# Mutating a minibinder against a bacterial DUF2188 domain-containing protein

Target sequence: MGKNVHIVSRPNGWAVKTAGAERAATIVPTQAAAAAIGRQMAINRGSELLIHGRNGQIREKNSYGNDPESSKG

Starting binder: SKEMMKLLKSMFRRLVKKYGKEKAIQYMYSIVGSAVLNGGKISEKDLKILREVLSPEEIEMFKRFAKENGNALINAAIKVVEEFQ

Folding the sequences together gives this model.
Amino acid sequence: MGKNVHIVSRPNGWAVKTAGAERAATIVPTQAAAAAIGRQMAINRGSELLIHGRNGQIREKNSYGNDPESSKG
Amino acid sequence: SKEMMKLLKSMFRRLVKKYGKEKAIQYMYSIVGSAVLNGGKISEKDLKILREVLSPEEIEMFKRFAKENGNALINAAIKVVEEFQ
């Protein structure tokens, strides 16, 4: 089982980062693209995808896509 | 698939040669992710990058993979980037 995957807002885009890593795996221009990549990483690792809000707010884990829980916050 | 992996390995290697490792990873993930989210449609901005590293035939294959098997294409891109390290 691998580490969870986080999608985090950065000044130059959206970072895809594994938990415990000091550096992001990549930064891409849109949250949607970052989330698509991160979801597959989480699936491959048997872990969860956590998407953080643009305001820097830390969110609990969320399902990617049209999951109703992902709209909170 | 072997064809998908071969395409993405060639794409990534050429991106590294042209733009360096850090930009290549960024372009690989952003282009693949965007193409899959848009059903195989590739923006003109991304097409300019792809034309530098893929033949017209390879671009059509990439579009088809993104349209027909997008999750597998994203997974293949992740594998290619992670194996490079």

All structures and effects described here were predicted by a model and remain unverified by experiment.

## Val16Ile and Gln26Asn

Introducing Val16Ile and Gln26Asn into the binder raised its predicted affinity. Position 16, in helix 1, made no steady contact with either side chain. In helix 2, Gln26 had hydrogen-bonded to the backbone of the target's Ile27. The shorter Asn kept that bond and added one to neighbouring Thr26 on the same strand. This plausibly explained the gain, although neither mutation was tested alone. The mutant became the parent, the design on which further mutations were made.

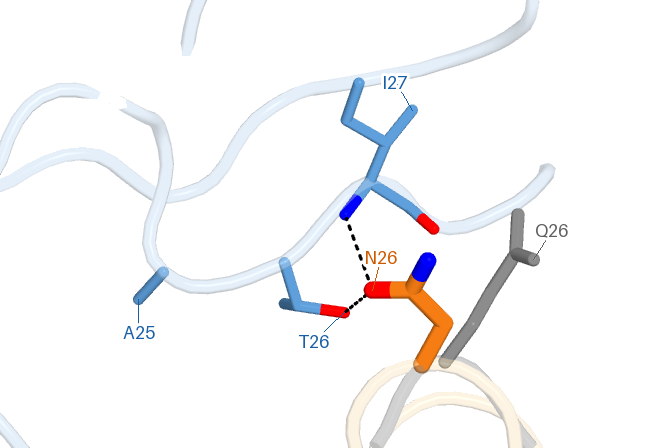
Gln26Asn beside target Ala25, Thr26 and Ile27, with the old side chain in gray, the new one in orange and the target's residues in blue. Each close-up shows one of several predicted models, with close polar atoms joined by dashes; some don't hold up in repeat predictions, and the text doesn't count them.

## Ile25Gln

Next came Ile25Gln, which left predicted binding about the same. In helix 2, Ile25 had only grazed the target's Ala25 and Thr26, whereas Gln hydrogen-bonded to the Ala25 backbone. A bond at the edge of an interface may only repay the cost of displacing water. The parent was retained.

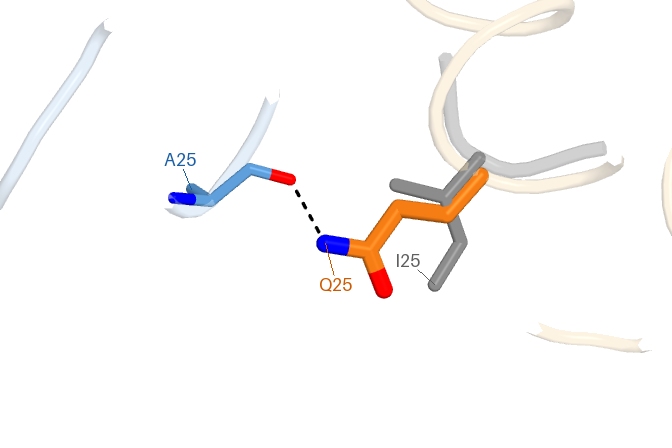
Ile25Gln beside target Ala25.

## Tyr29Phe, Gly33Ala and Ile78Ser

Carrying Tyr29Phe, Gly33Ala and Ile78Ser, the binder was predicted to bind worse than the parent, and the model could not place it confidently. In the parent's helix 2, Tyr29 lay against the target's Thr26, Ile37 and Met41, while Gly33 skimmed its Ala33 and Ile37. Ile78, in helix 5, rested on the target's Gln40 and Met41. Removing the tyrosine hydroxyl, adding a methyl or giving up isoleucine's nonpolar bulk could each have mattered. The mutant was dropped.

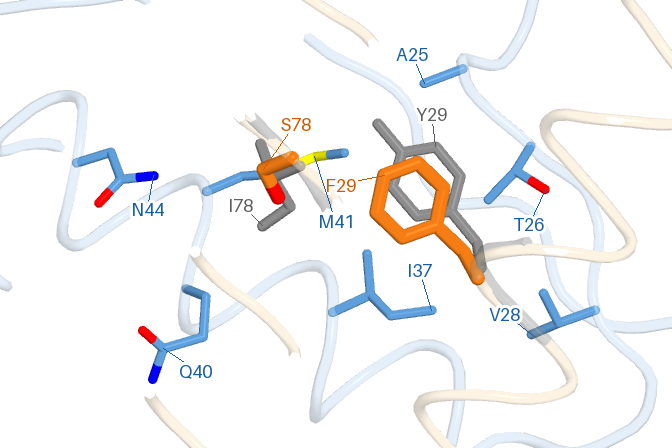
Tyr29Phe and Ile78Ser laid onto the parent's pose, near target Thr26, Ile37, Gln40 and Met41.

## Tyr29Lys, Leu37Tyr and Ile74Phe

The modelled grip of the Tyr29Lys, Leu37Tyr and Ile74Phe mutant loosened greatly, leaving no reliable pose. All three original residues had packed against the target's helix: Tyr29 on Ile37 and Met41, Leu37 on Ala32, Ala33 and Ala36, and Ile74 on Ala36, Ile37 and Gln40. A charge and two bulky rings probably suited this largely nonpolar surface poorly. None was kept.

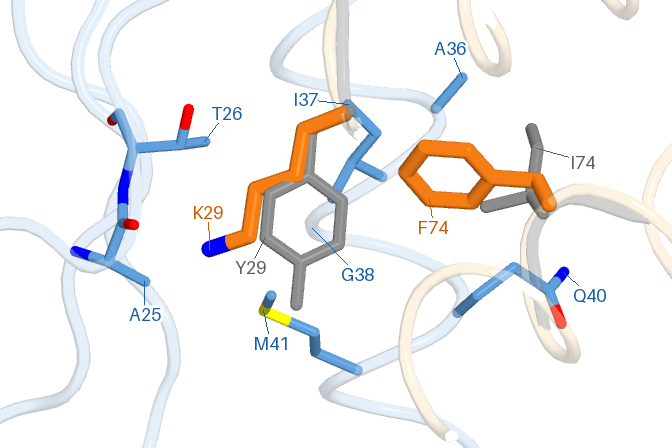
Ile74Phe and Tyr29Lys laid onto the parent's pose, near target Thr26, Ala36, Ile37, Gln40 and Met41.

## Gly33Ala

As a result of Gly33Ala alone, predicted affinity increased greatly. Where glycine had hardly reached the target's Ala33 and Ile37, the new methyl packed against both. The binder's Ile78 also gained contact with target Ile37, and its Glu22 formed a salt bridge with target Arg23. Alanine likely filled a small gap while steadying helix 2, since it favors helices more than glycine does. The earlier loss with this mutation therefore pointed to Tyr29Phe, Ile78Ser or both. This mutant became the parent.

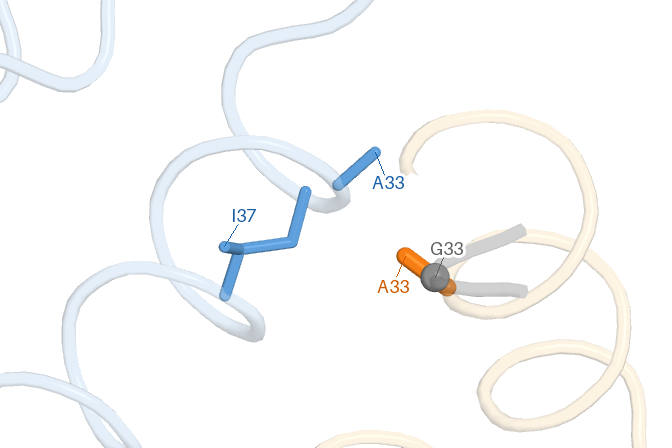
Gly33Ala beside target Ala33 and Ile37.

## Tyr29Leu, Ile74Lys and Glu82Asp

With Tyr29Leu, Ile74Lys and Glu82Asp, the complex was expected to form far less readily, and its geometry was uncertain. Leu offered less surface than the Tyr29 ring, and Lys put a charge where Ile74 had met the target's Ala36 and Ile37. Asp shortened the helix 5 side chain that had paired with target Arg45. Any of these could have contributed, and the parent stayed.

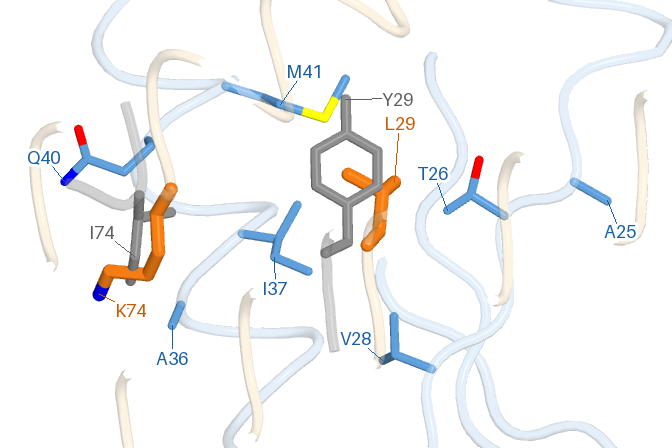
Tyr29Leu and Ile74Lys near target Thr26, Ala36, Ile37, Gln40 and Met41.

## Lys63Arg and Asn71Ser

Introducing Lys63Arg and Asn71Ser lowered predicted affinity sharply. Position 63, in helix 4, stayed clear of the target. In helix 5, Asn71 had brushed the target's Arg39 and Gln40, and Ser brushed only Gln40.

Larger shifts occurred elsewhere. The binder's Glu22 lost target Arg23, Asn26 lost Thr26, and Ile74 lost Ala36. New contacts from binder Asn75 to target Gln40 and from Gln85 to Arg23 apparently did not compensate. The pair was discarded.

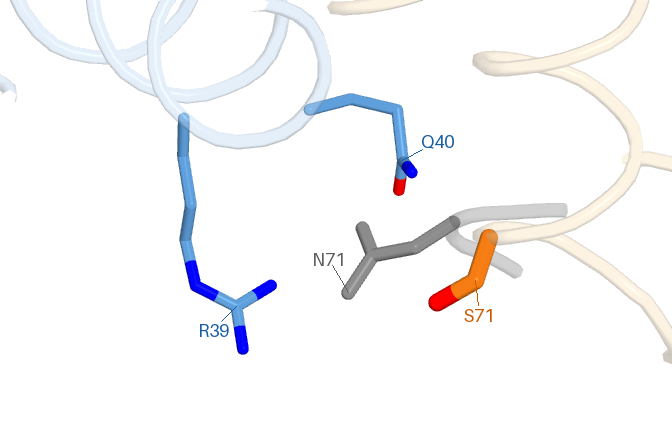
Asn71Ser beside target Arg39 and Gln40.

## Tyr29Phe, Ala33Leu and Asn71His

Now consider Tyr29Phe, Ala33Leu and Asn71His. Together they badly hurt predicted binding, and no trustworthy pose emerged. The binder's Ala33 had fitted against the target's Ala33 and Ile37, where leucine may have been too large. However, the missing hydroxyl at 29 and the new ring near target Gln40 were also suspects. The parent was unchanged.

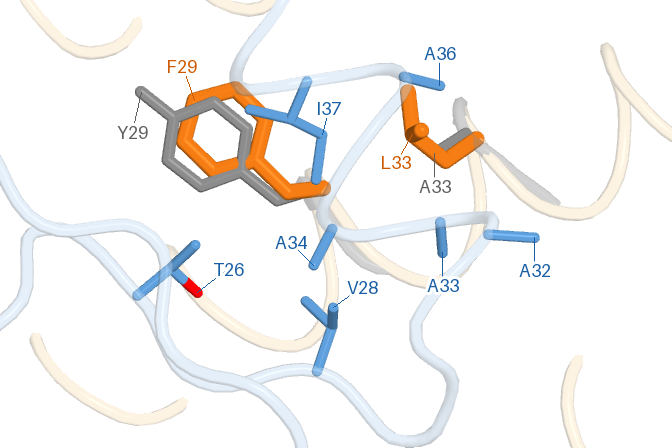
Tyr29Phe and Ala33Leu laid onto the parent's pose, near target Thr26, Val28, Ala33 and Ile37.

## Glu22Gln, Ala33Leu and Ile78Leu

Carrying Glu22Gln, Ala33Leu and Ile78Leu, the binder was predicted to bind far worse, again without a dependable pose. Gln removed the charge that had paired with target Arg23, and Leu78 reshaped a side chain that had rested on target Ile37, Gln40 and Met41. A second loss involving Leu33 fitted the idea of crowding without proving it. The mutant was set aside.

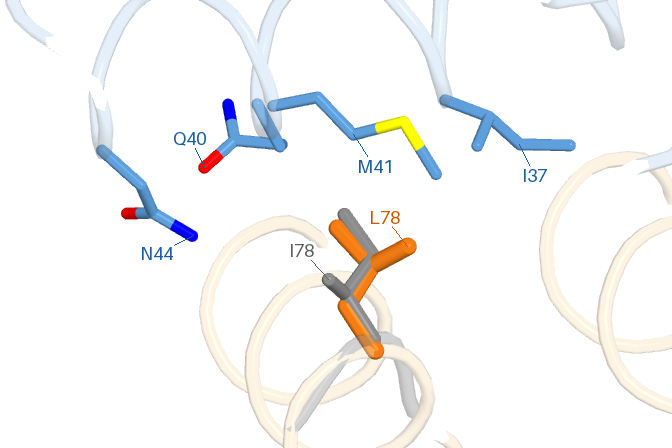
Ile78Leu laid onto the parent's pose, near target Ile37, Gln40, Met41 and Asn44.

## Lys21Leu and Ser30Gly

The modelled grip of the Lys21Leu and Ser30Gly mutant neither tightened nor loosened appreciably. Both positions lay in helix 2, and 21 had no steady target contact before or after. Ser30 had packed on the target's Val28, while Gly only skimmed Val28 and Pro29, suggesting that the serine contributed little. Neither mutation was adopted.

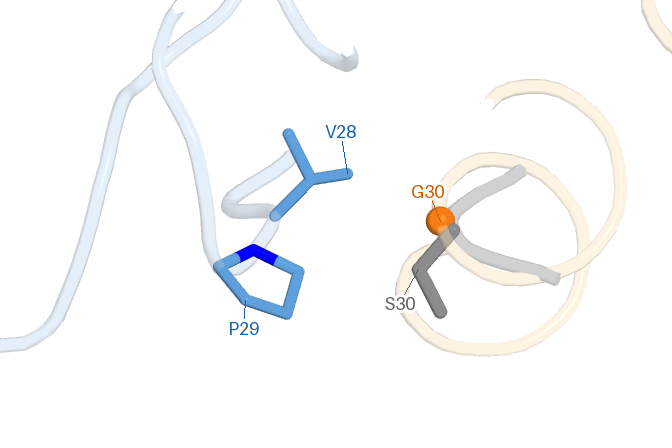
Ser30Gly beside target Val28 and Pro29.

## Asn71Ser

As a result of Asn71Ser alone, predicted affinity fell steeply, so this mutation could account for the earlier loss alongside Lys63Arg. Ser again kept only a light touch on target Gln40. The binder's Glu22 and Asn26 lost their links to target Arg23 and Thr26, and Ile78 lost target Ile37. The binder may have settled differently, though the small local change did not explain why. The parent kept Asn71.

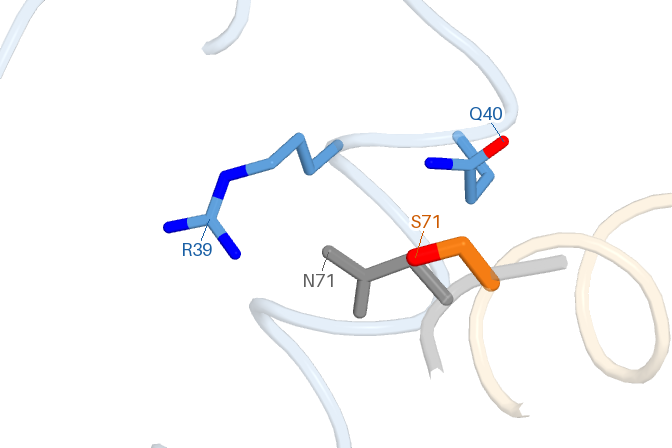
Asn71Ser beside target Arg39 and Gln40.

## Gly70Pro

With Gly70Pro, the complex was expected to form less readily. Neither residue made steady contact with the target, yet the binder's Leu37 lost target Ala36 and its Ile74 lost target Ile37. Proline's rigid backbone may have nudged helix 5 in this parent. The mutant was not kept.

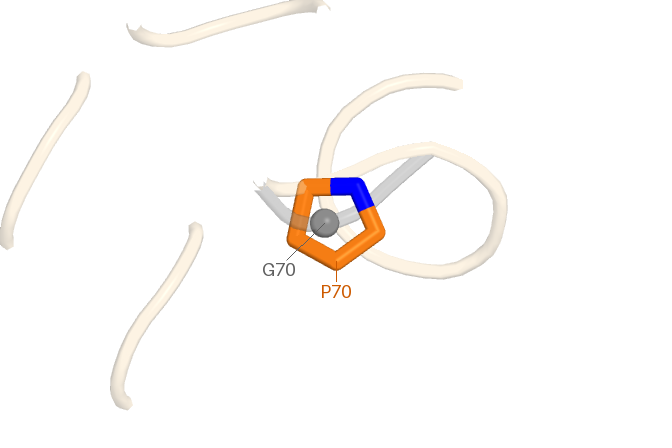
Gly70Pro, with no target residue close enough to draw.

## Asn75Pro

Introducing Asn75Pro greatly lowered predicted affinity. Asn75 had hydrogen-bonded to the target's Asn44, whereas Pro merely packed on its Gln40. Proline also lacks the backbone NH needed within a helix, so it may have distorted helix 5 as well as removing a polar contact. Asn75 stayed.

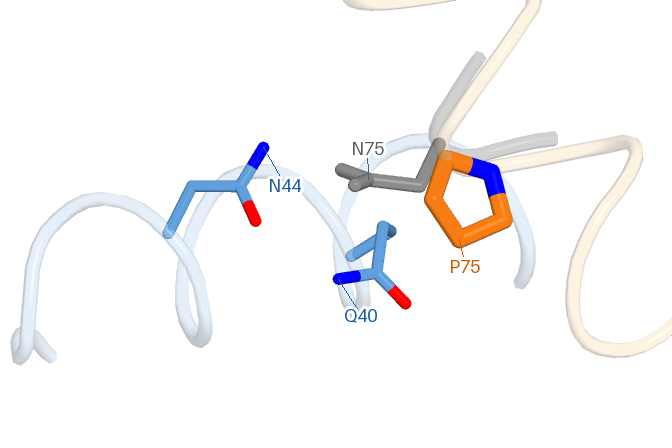
Asn75Pro beside target Gln40 and Asn44.

## Ser34Leu, Gly70Pro and Asn71Ser

Then came Ser34Leu, Gly70Pro and Asn71Ser, which together helped predicted binding. In helix 2, Ser34 had made no steady contact, but Leu packed on the target's Ala33. Pro70 remained off the interface, and Ser71 only brushed target Gln40. The binder's Asn75 gained packing on that Gln40, while its Leu37 lost target Ala36 and Ile78 lost target Ile37.

Gly70Pro and Asn71Ser had each been unfavorable alone. Leucine's added nonpolar contact may have outweighed them, or the adjacent mutations may have behaved differently together. Ser34Leu was never tested separately. All three passed into the new parent.

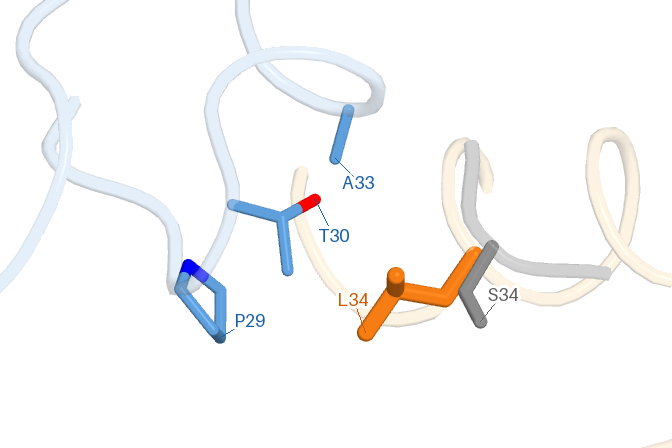
Ser34Leu near target Pro29, Thr30 and Ala33.

## Met28Phe

Carrying Met28Phe, the binder was predicted to bind much like the parent. This helix 2 position made no steady target contact with either side chain. Its neighbour Tyr29 lost contact with target Met41 at no evident cost. The parent kept Met28.

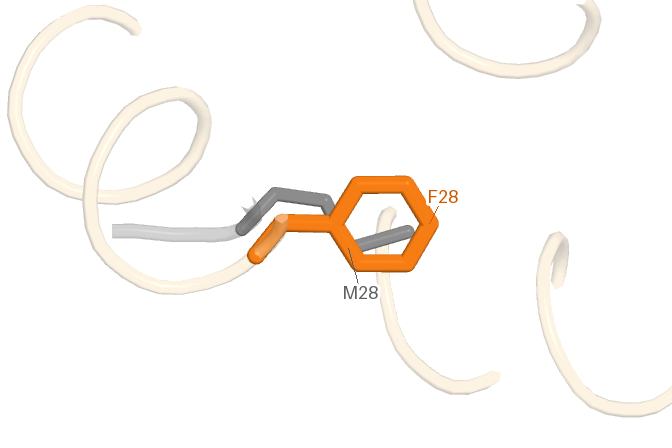
Met28Phe, with no target residue close enough to draw.

## Glu82Trp

The modelled grip of the Glu82Trp mutant loosened. Glu82 had formed a salt bridge with the target's Arg45, and the uncharged Trp found no lasting contact to replace it. Charge apparently mattered more than bulk here, and Glu82 was retained.

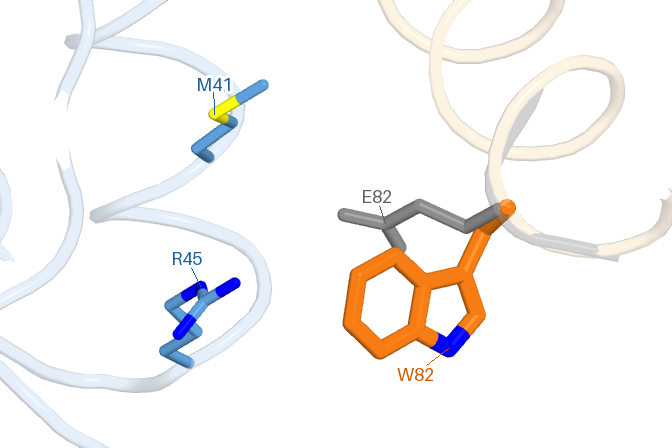
Glu82Trp near target Met41 and Arg45.

## Asn26Arg and Leu34Arg

As a result of Asn26Arg and Leu34Arg, predicted affinity decreased greatly. Arg26 only grazed the target's Thr26, losing the hydrogen bonds to it and to the Ile27 backbone. Arg34 gave up packing on target Ala33 and just reached Pro29. The salt bridge from binder Glu22 to target Arg23 also disappeared. Long, charged side chains seemed ill suited to these close contacts, though their separate effects were unknown. The mutant was dropped.

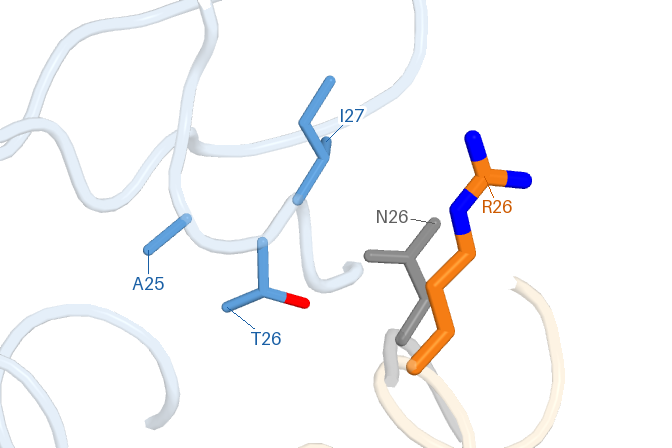
Asn26Arg beside target Ala25, Thr26 and Ile27.

## What this target wants from a binder

The best design combined Val16Ile, Gln26Asn, Gly33Ala, Ser34Leu, Gly70Pro and Asn71Ser. It had a confidently modelled interface and was predicted to bind far better than the starting binder.

Final binder: SKEMMKLLKSMFRRLIKKYGKEKAINYMYSIVALAVLNGGKISEKDLKILREVLSPEEIEMFKRFAKENPSALINAAIKVVEEFQ

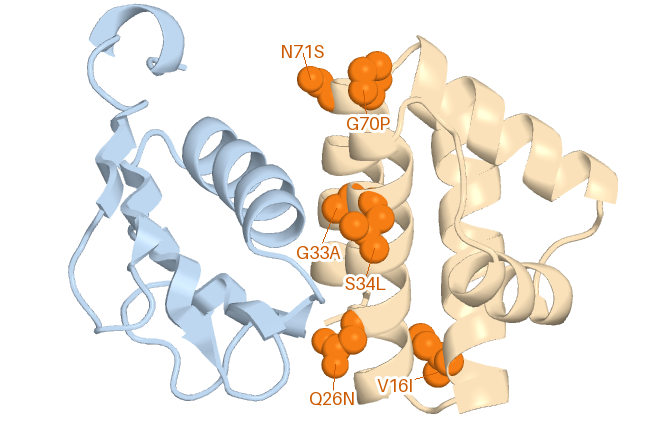
The final complex, with the target in pale blue, the binder in pale orange and side chains that differ from the start as orange spheres.

The predictions favored close nonpolar packing from binder helices 2 and 5 onto the target's helix, between Ala32 and Met41. The clearest preference was for alanine over glycine at binder position 33. Around it, the best design had Tyr29, Leu34, Leu37, Ile74 and Ile78, although none of these was varied alone.

Around that core, the predictions favored matched polar partners: binder Asn26 for the target's Thr26 and Ile27 backbone, Asn75 for its Asn44, and acidic residues at 22 and 82 for its Arg23 and Arg45. Binder positions 21, 25, 28 and 30 tolerated the mutations tried.

The predictions argued against proline at 75, tryptophan at 82, and Pro70 or Ser71 on their own. With less certainty, they also disfavored leucine at 33, replacing Tyr29, arginines at 26 and 34, and charges or extra rings in the packed core.